Scientist: The target is a bacterial protein, the C-terminal domain of a UDP-glucose/GDP-mannose dehydrogenase, and the binder is a nanobody. These are the two chains.
Target: MPRHVIGLIQDGLNEYEKAIKGSKILIIGVAYKPDIDDIRESPALDIIGLLKRKGADVVYHDPYIPQLIVEETFEMECVIDLNGAVSDADCVVIVTNHSNYDYEAILAASKCIVDTRNALGQLGRNNPKVFRL
Starting nanobody: EVQLQESGGGLVQAGGSLRLSCAASGRTDSTYSYGWFRQAPGKEREFVAEIFVRRGSTYYADSVKGRFTISRDNAKNTVYLQMNSLKPEDTAVYYCAALEFVGGAKIYWGQGTQVTVSS

Here is the predicted structure of the unmutated complex.
């Protein structure tokens, strides 16, 4: 699953003639399941690790996970400004579909968005910004 | 709950410098990061900079990167924003913010301090 998500991210960035290297990528949701504070075995950790090794500038937001470490090397902390991070990102990636996110607002502010959980539902249909599993 | 008080705003000529301060008081033990945001007349509040309490790592909006520096004095619970090479476009009310995790993420805001950059 994580490598397939990387492929979707590259597809999204390609529409703007960008490589993963040097791109700003926002991960939305890093908990293992929606609405919990457990990150163990979350696919977000593998996705972040792959992106970091490809030279992306990765940040994340999760209302339940204040900090994380990937591969005992990449320490990261939840950004304060979700809305600004969405609009600044070259690609937004929804990994955990927490129920307290405003997905319509996130979609509207995104340049492109990869949805790994069908968090967007009908909002993501026929939208050229949206790349789905 | 954390309480935030900004100071140091004022009038400055383009190309000049100004340093903002944000004193944090009350309950600060749940604070994971502090940030600066700004709001120009008729615009939405926008992110400027963030500093994380534990590691001291920082993030900046592209529009201020290289010109602004966020820092923190741990002993005083005070956050600073050093603003260099100021432009008229930097004119705004600047707000200090704190990110806390208490039953989930929550942002607390200061009252704001006016920065005016004249050409």
């Amino acid at each position: 699953m994580p490598r397939h998500v990387i492929g979707l991210i590259q597809d999204g960035l390609n529409e703007y003639e960008k490589a993963i290297k040097g791109s700003k990528i926002l991960i939305i949701g890093v908990a293992y399941k929606p609405d919990i504070d457990d990150i163990r075995e979350s696919p977000a950790l593998d996705i972040i690790g792959l992106l970091k090794r490809k030279g992306a500038d990765v940040v994340y937001h999760d209302p339940y996970i204040p900090q994380l470490i990937v591969e005992e090397t990449f320490e990261m902390e939840c950004v304060i400004d979700l809305n600004g991070a969405v609009s600044d990102a070259d690609c937004v990636v929804i990994v955990t579909n927490h129920s307290n996110y405003d997905y319509e607002a996130i979609l509207a502010a995104s340049k492109c968005i990869v949805d790994t959980r069908n968090a967007l539902g009908q909002l993501g249909r026929n939208n050229p910004k949206v790349f789905r599993l | 709950e954390v309480q935030l008080q900004e100071s140091g705003g004022g009038l400055v000529q383009a190309g000049g410098s100004l340093r903002l301060s944000c004193a944090a008081s009350g309950r600060t033990d749940s604070t994971y990061s502090y940030g600066w945001f700004r709001q120009a007349p008729g615009k939405e509040r926008e992110f400027v900079a963030e500093i994380f309490v534990r590691r001291g790592s920082t993030y900046y909006a592209d529009s201020v990167k290289g010109r602004f520096t966020i820092s923190r004095d741990n002993a005083k619970n005070t956050v600073y924003l050093q603003m260099n090479s100021l432009k008229p476009e930097d004119t705004a009310v600047y707000y200090c913010a704190a990110l806390e995790f208490v039953g989930g993420a929550k942002i607390y805001w200061g009252q704001g301090t006016q920065v005016t950059v004249s050409s």
How does the starting design sit?

Colleague: Its three CDR loops cover the target's loop from D62 to P66, the strand E75 to E77 and the loop that follows, C78 to D81. In CDR3, the binder's F101 packs across P63, Y64, I65, P66 and C78, while L99 and I107 rest on I80. A105 pairs backbone to backbone with P63. In CDR2, F52 lies on E77 and C78, E50 hydrogen-bonds to the backbone of I80, and R54 and R55 form salt bridges with the acidic strand. Y32 in CDR1 packs on P66. Framework residues F37 and F47 support the edge at I80 and D81, and the binder's own D62 pairs with the target's K24. Everything here, structures and changes in binding alike, is computed, and none of it has been measured.

Scientist: Take K106→E, late in CDR3. K106 has no lasting contact with the target. What does reversing its charge do?

Colleague: This design ranks better than the starting one, so E106 is carried forward in the new incumbent. E106 doesn't touch the target either. The one gain is nearby, where L99 now packs on C78 as well as I80. The contacts don't really explain the improvement.

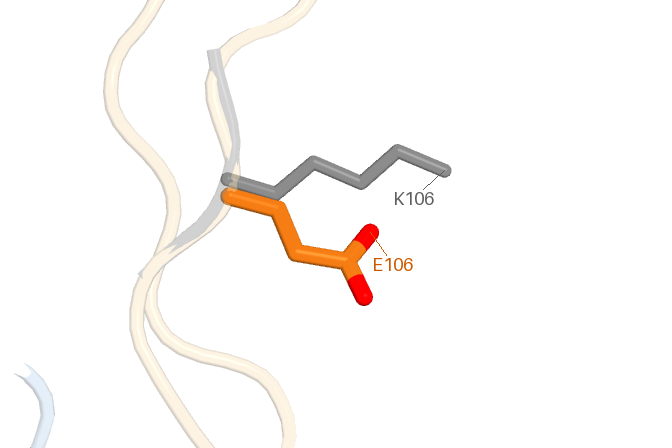
K106→E in close-up, old side chain gray and new one orange, with no target residue (these would be blue) close enough to be drawn. Each close-up shows one of several predicted models, with close polar atoms joined by dashes; the text goes by what most predictions agree on, which may be fewer bonds.

Scientist: The next design combines S33→N and G35→D in CDR1, F52→L in CDR2 and A98→V in CDR3. F52 packs on E77 and C78; the other three only graze I80. How does it fare?

Colleague: It ranks far worse, and the incumbent stays. The model can't settle on a placement for this variant, so there are no new contacts to trust. One possible reason is that D35 brings a negative charge towards the greasy I80, but the four mutations can't be separated.

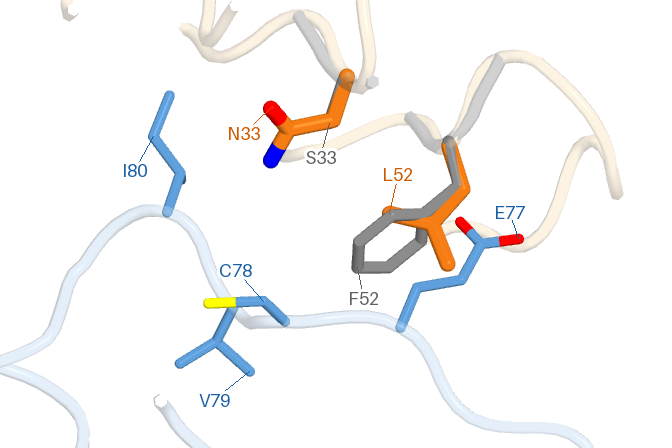
F52→L and S33→N near the target's E77, C78, V79 and I80, with the variant laid onto the earlier design's pose.

Scientist: What about S33→R alone? S33 is a small CDR1 residue at the margin of I80.

Colleague: Predicted binding is much weaker, and the incumbent is unchanged. Again the modelled placement is unreliable. Arginine is long and charged, so it probably suits a tight spot beside a hydrophobic isoleucine poorly.

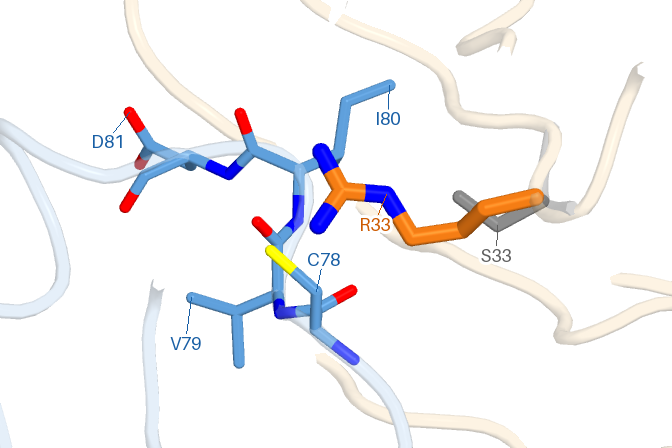
S33→R near the target's C78, V79, I80 and D81, with the variant laid onto the earlier design's pose.

Scientist: And F52→V, in CDR2? The phenylalanine lies against E77 and C78.

Colleague: The calculation strongly disfavors it, so F52 stays. V52 still packs on E77 but no longer on C78. Around it, E50 loses its hydrogen bond to the I80 backbone and its packing on V79, and R54 loses its salt bridge with E75. Y32 gains a hydrogen bond to the P66 backbone, and Y59 now packs on E77. Valine is probably too small to fill the phenylalanine's place.

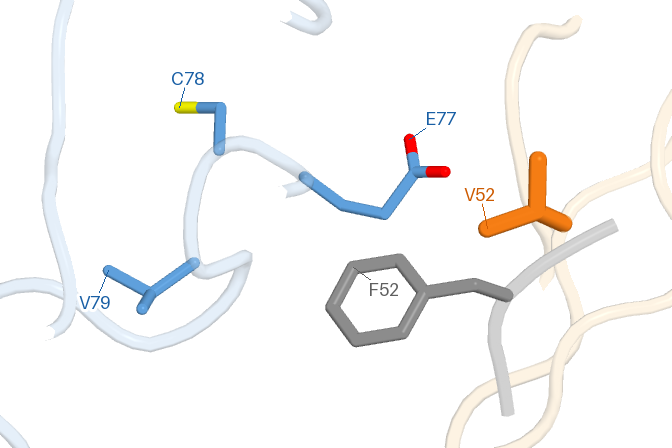
F52→V near the target's E77, C78 and V79.

Scientist: F52→Y keeps the ring and adds a hydroxyl, at the same place on E77 and C78. Does that change the picture?

Colleague: This one is predicted to weaken binding, though by less than valine does, and the incumbent holds. Y52 packs on E77 and its side chain hydrogen-bonds to the backbone of C78, but the packing on C78 is gone, as is E50's on V79. The new polar contact apparently doesn't repay the lost packing.

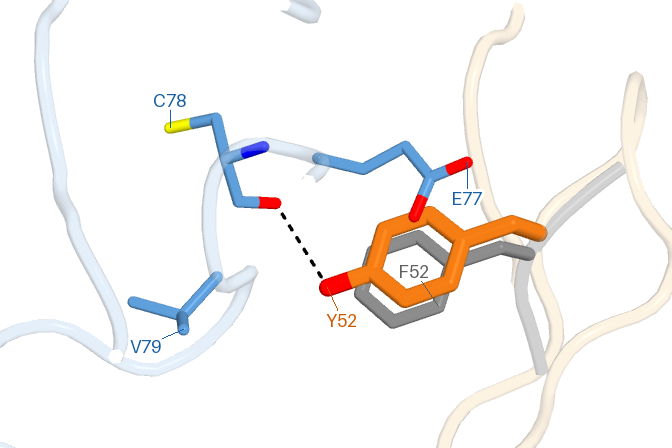
F52→Y near the target's E77, C78 and V79.

Scientist: Now a group: Y32→H in CDR1 with A97→D, F101→W and I107→L in CDR3. Y32 packs on P66, A97 just reaches I80, F101 spans P63 to P66 plus C78, and I107 packs on I80.

Colleague: By the model, this design is far less likely to bind, and it is dropped. Its pose is too uncertain to read contacts from. The bulkier tryptophan may not fit where F101 lies, and D97 would put a charge near I80, but nothing here says which mutation matters.

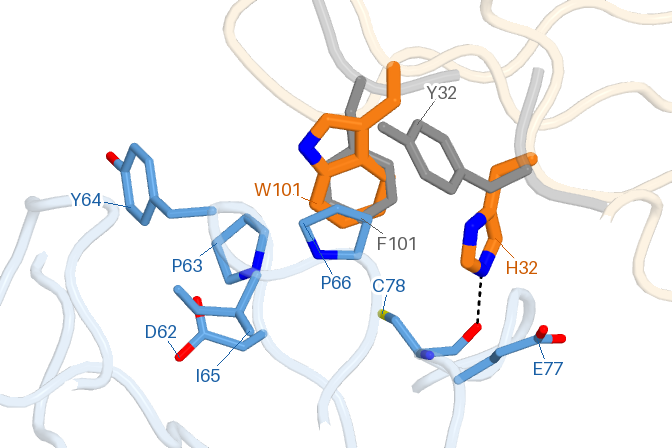
F101→W and Y32→H near the target's D62, P63, Y64, I65, P66, E77 and C78.

Scientist: Try F101→L by itself. What happens when that broad CDR3 contact with P63, Y64, I65, P66 and C78 is made by leucine?

Colleague: It ranks far worse, and F101 stays. No dependable placement comes out for L101. Leucine is greasy too, but smaller and without an aromatic ring, so it likely covers less of this surface.

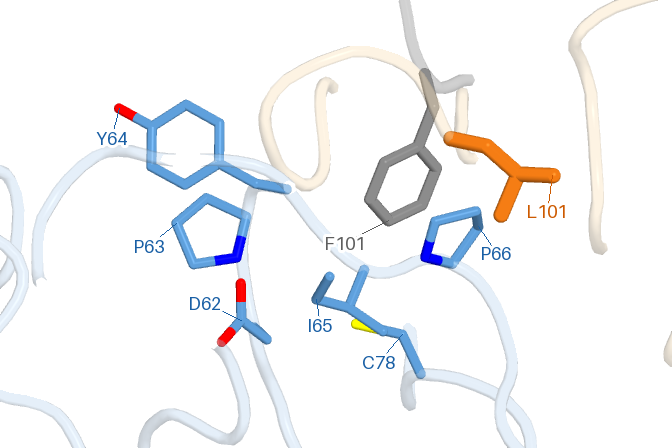
F101→L near the target's D62, P63, Y64, I65, P66 and C78, with the variant laid onto the earlier design's pose.

Scientist: The same F101→L also appears with Y32→R, R55→I and G103→A. Y32 packs on P66, G103 lies near Y64, and R55 holds E75 through a salt bridge and a hydrogen bond to its backbone. Where does that land?

Colleague: Predicted binding drops sharply, and the incumbent remains. The model gives no trustworthy contacts for the variant. F101→L is damaging alone, which may account for much of this; I55 also can't form the salt bridge with E75. The shares of the other mutations stay unknown.

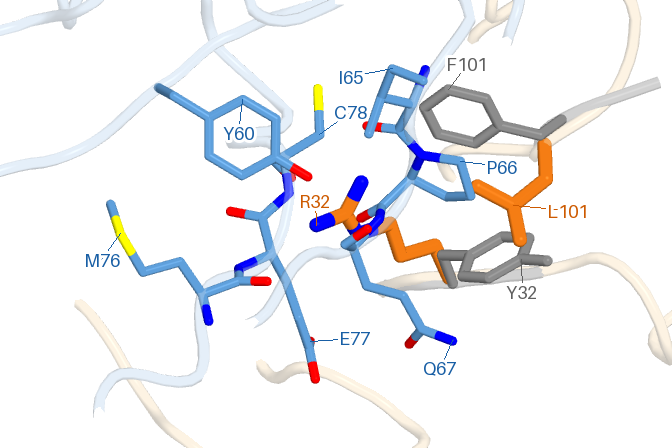
F101→L and Y32→R near the target's Y60, I65, P66, Q67, M76, E77 and C78, with the variant laid onto the earlier design's pose.

Scientist: Consider Y59→A in CDR2 with L99→V, F101→M and G103→E in CDR3. Y59 has no steady contact, L99 packs on C78 and I80, F101 makes its broad contact, and G103 sits near Y64.

Colleague: The calculation disfavors this design heavily, and nothing is carried over. The pose is again unreliable. Methionine has no ring to replace that of F101, and V99 is smaller than leucine, so poorer packing is a fair guess, but the group doesn't isolate either one.

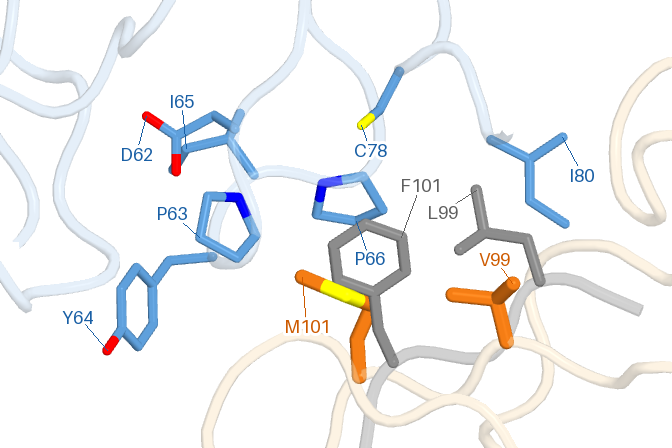
F101→M and L99→V near the target's D62, P63, Y64, I65, P66, C78 and I80.

Scientist: G104→S is a small step in CDR3. The glycine lies close to P63 and Y64 without really packing. What does a serine do?

Colleague: Predicted binding is about the same, so the incumbent keeps its glycine. S104 does pack on Y64, but L99 loses its contact with C78. The gain and the loss may roughly cancel.

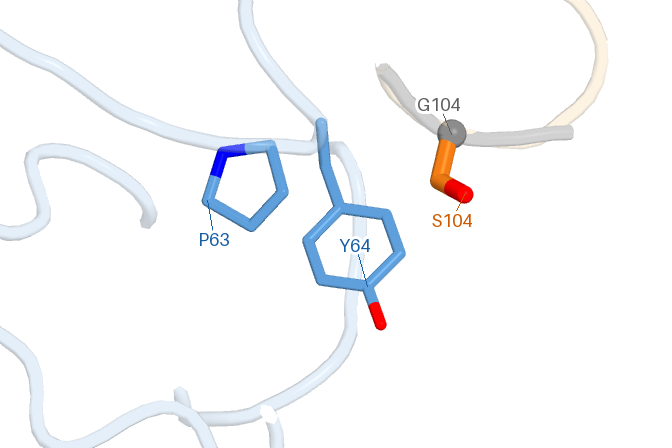
G104→S near the target's P63 and Y64.

Scientist: Next, E50→P, F52→Y and R55→G in CDR2, with G103→F in CDR3. E50 hydrogen-bonds to the I80 backbone and packs on V79 and I80, F52 covers E77 and C78, R55 grips E75, and G103 is near Y64.

Colleague: This one ranks far worse and is set aside, with no settled pose. Proline and glycine lack the charged side chains that E50 and R55 use, which probably hurts. F52→Y is already unfavorable alone, though less severely.

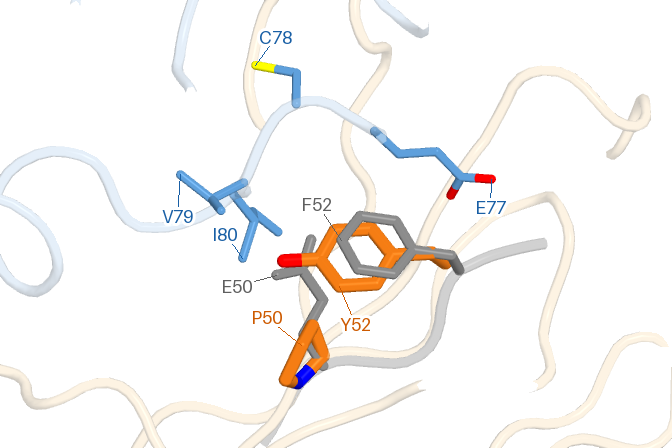
F52→Y and E50→P near the target's E77, C78, V79 and I80, with the variant laid onto the earlier design's pose.

Scientist: Then E50→M alone, which swaps the acid touching V79 and I80 for a greasy chain of similar length.

Colleague: It is predicted to weaken binding greatly, and E50 is kept. The variant's placement can't be trusted. Methionine can't replace the glutamate's hydrogen bond to the I80 backbone, which is the likeliest reason.

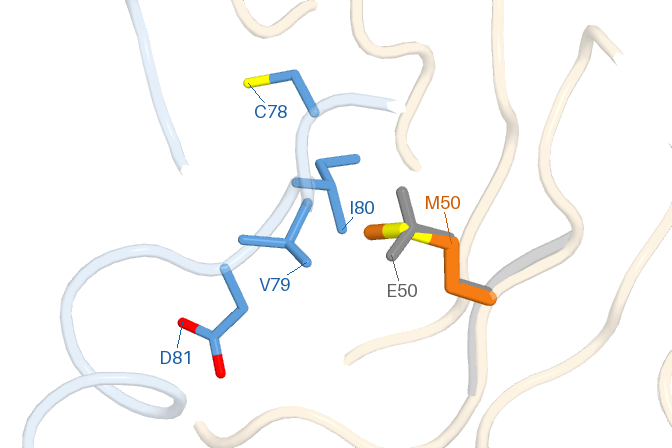
E50→M near the target's C78, V79, I80 and D81, with the variant laid onto the earlier design's pose.

Scientist: Here is F52→N and Y59→H in CDR2, with L99→G and G103→Y in CDR3. F52 packs on E77 and C78, L99 on C78 and I80; Y59 has no steady contact and G103 lies near Y64.

Colleague: By the model it is much less likely to bind, and the incumbent stands. No new contact is reliable. N52 and G99 both give up greasy surface, a plausible cause, though the mutations come together.

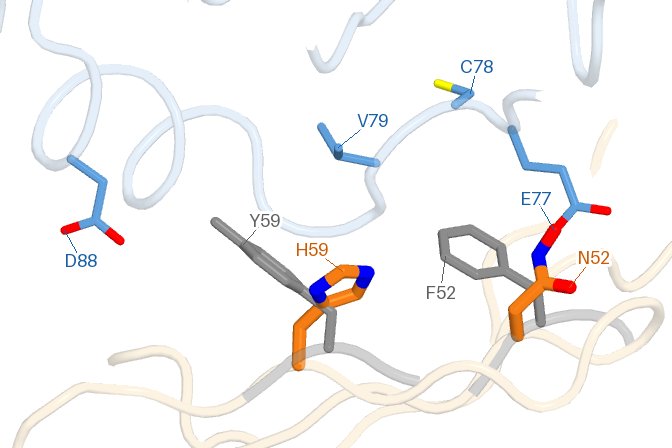
F52→N and Y59→H near the target's E77, C78, V79 and D88.

Scientist: Another group has Y32→P and G35→T in CDR1, F52→L in CDR2 and L99→G in CDR3. Y32 packs on P66, G35 sits by I80, and F52 and L99 make the contacts just described.

Colleague: Predicted binding is far weaker, and none of the four is kept. The pose is undecided here too. Less hydrophobic surface at 52 and 99 could explain it, but the separate effects are hidden.

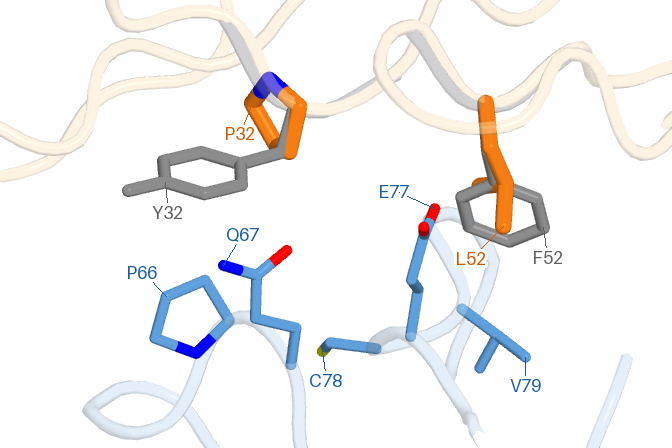
F52→L and Y32→P near the target's P66, Q67, E77, C78 and V79, with the variant laid onto the earlier design's pose.

Scientist: What of Y32→N alone, replacing the CDR1 tyrosine that packs on P66?

Colleague: The calculation favors it, and N32 joins E106 in the new incumbent. N32 still packs on P66, and its side chain adds a hydrogen bond to the P66 backbone. R54 also packs on Q67 now. The small polar side chain probably helps by adding that hydrogen bond without giving up P66.

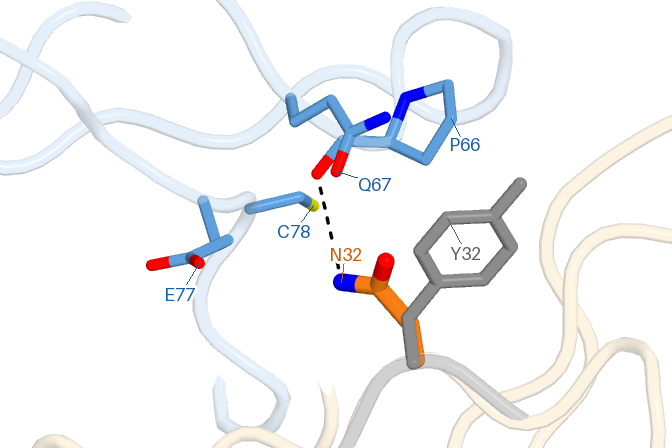
Y32→N near the target's P66, Q67, E77 and C78.

Scientist: On that incumbent, take four CDR3 mutations: E100→A, V102→I, G104→P and I107→V. E100 and V102 have no steady contact, G104 lies near P63 and Y64, and I107 packs on I80.

Colleague: This design ranks better, and all four are carried forward. P104 packs on Y64 and V107 stays on I80, while A100 and I102 still touch nothing steadily. Some contacts disappear: E50's packing on V79, R55's packing on E77 and the salt bridge from the binder's D62 to K24. Proline may stiffen the loop, but the gain can't be assigned to any one mutation.

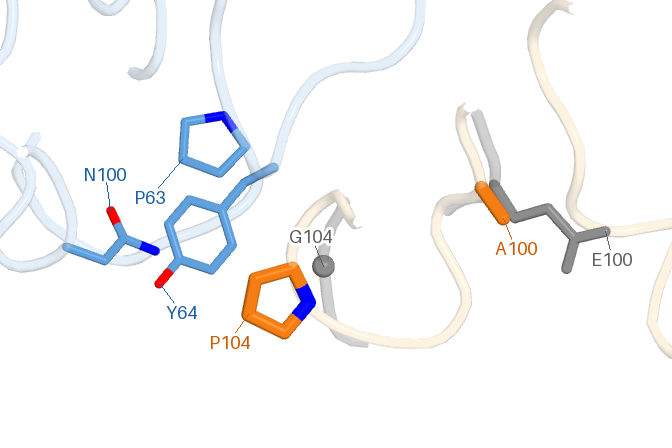
G104→P and E100→A near the target's P63, Y64 and N100.

Scientist: So which design is best overall, and what does it carry?

Colleague: The last one, with N32, A100, I102, P104, E106 and V107. It ranks far better than the starting design.
Final nanobody: EVQLQESGGGLVQAGGSLRLSCAASGRTDSTNSYGWFRQAPGKEREFVAEIFVRRGSTYYADSVKGRFTISRDNAKNTVYLQMNSLKPEDTAVYYCAALAFIGPAEVYWGQGTQVTVSS

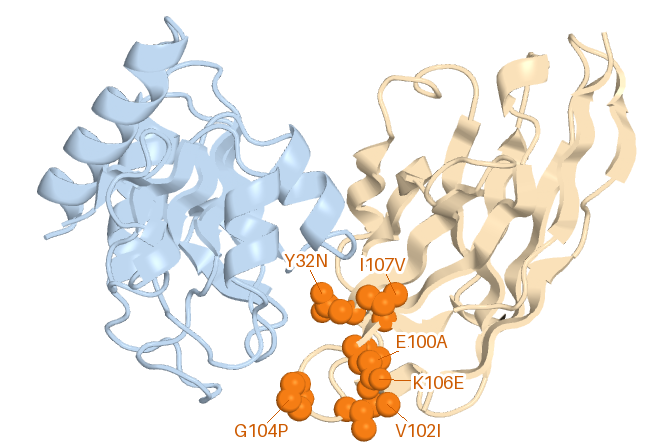
The whole final complex, target pale blue and binder pale orange, with the side chains that differ from the start as orange spheres.

Scientist: What does this target want from a binder, then?

Colleague: The predictions favor a large aromatic at 101, spread over P63 to P66 and C78; leucine alone fails there, and tryptophan and methionine fail only in groups. They favor phenylalanine at 52, against E77 and C78, since both valine and tyrosine alone rank worse. Position 50 wants an acid that can hydrogen-bond to the I80 backbone, and methionine can't.

At 32, asparagine does better than tyrosine against P66; histidine, arginine and proline were only seen in failing groups. Arginines at 54 and 55 match the acidic E75 and E77, though 55 was changed only alongside other residues and 54 never was. Leucine at 99 and a branched greasy residue at 107 suit I80, with the same doubt about their replacements.

Position 104 tolerates serine, and proline appears in the best design, but its own effect is unknown. Avoid arginine at 33, beside I80. Be cautious at 103, where every change came in a failing group. The benefit of glutamate at 106 is predicted but unexplained.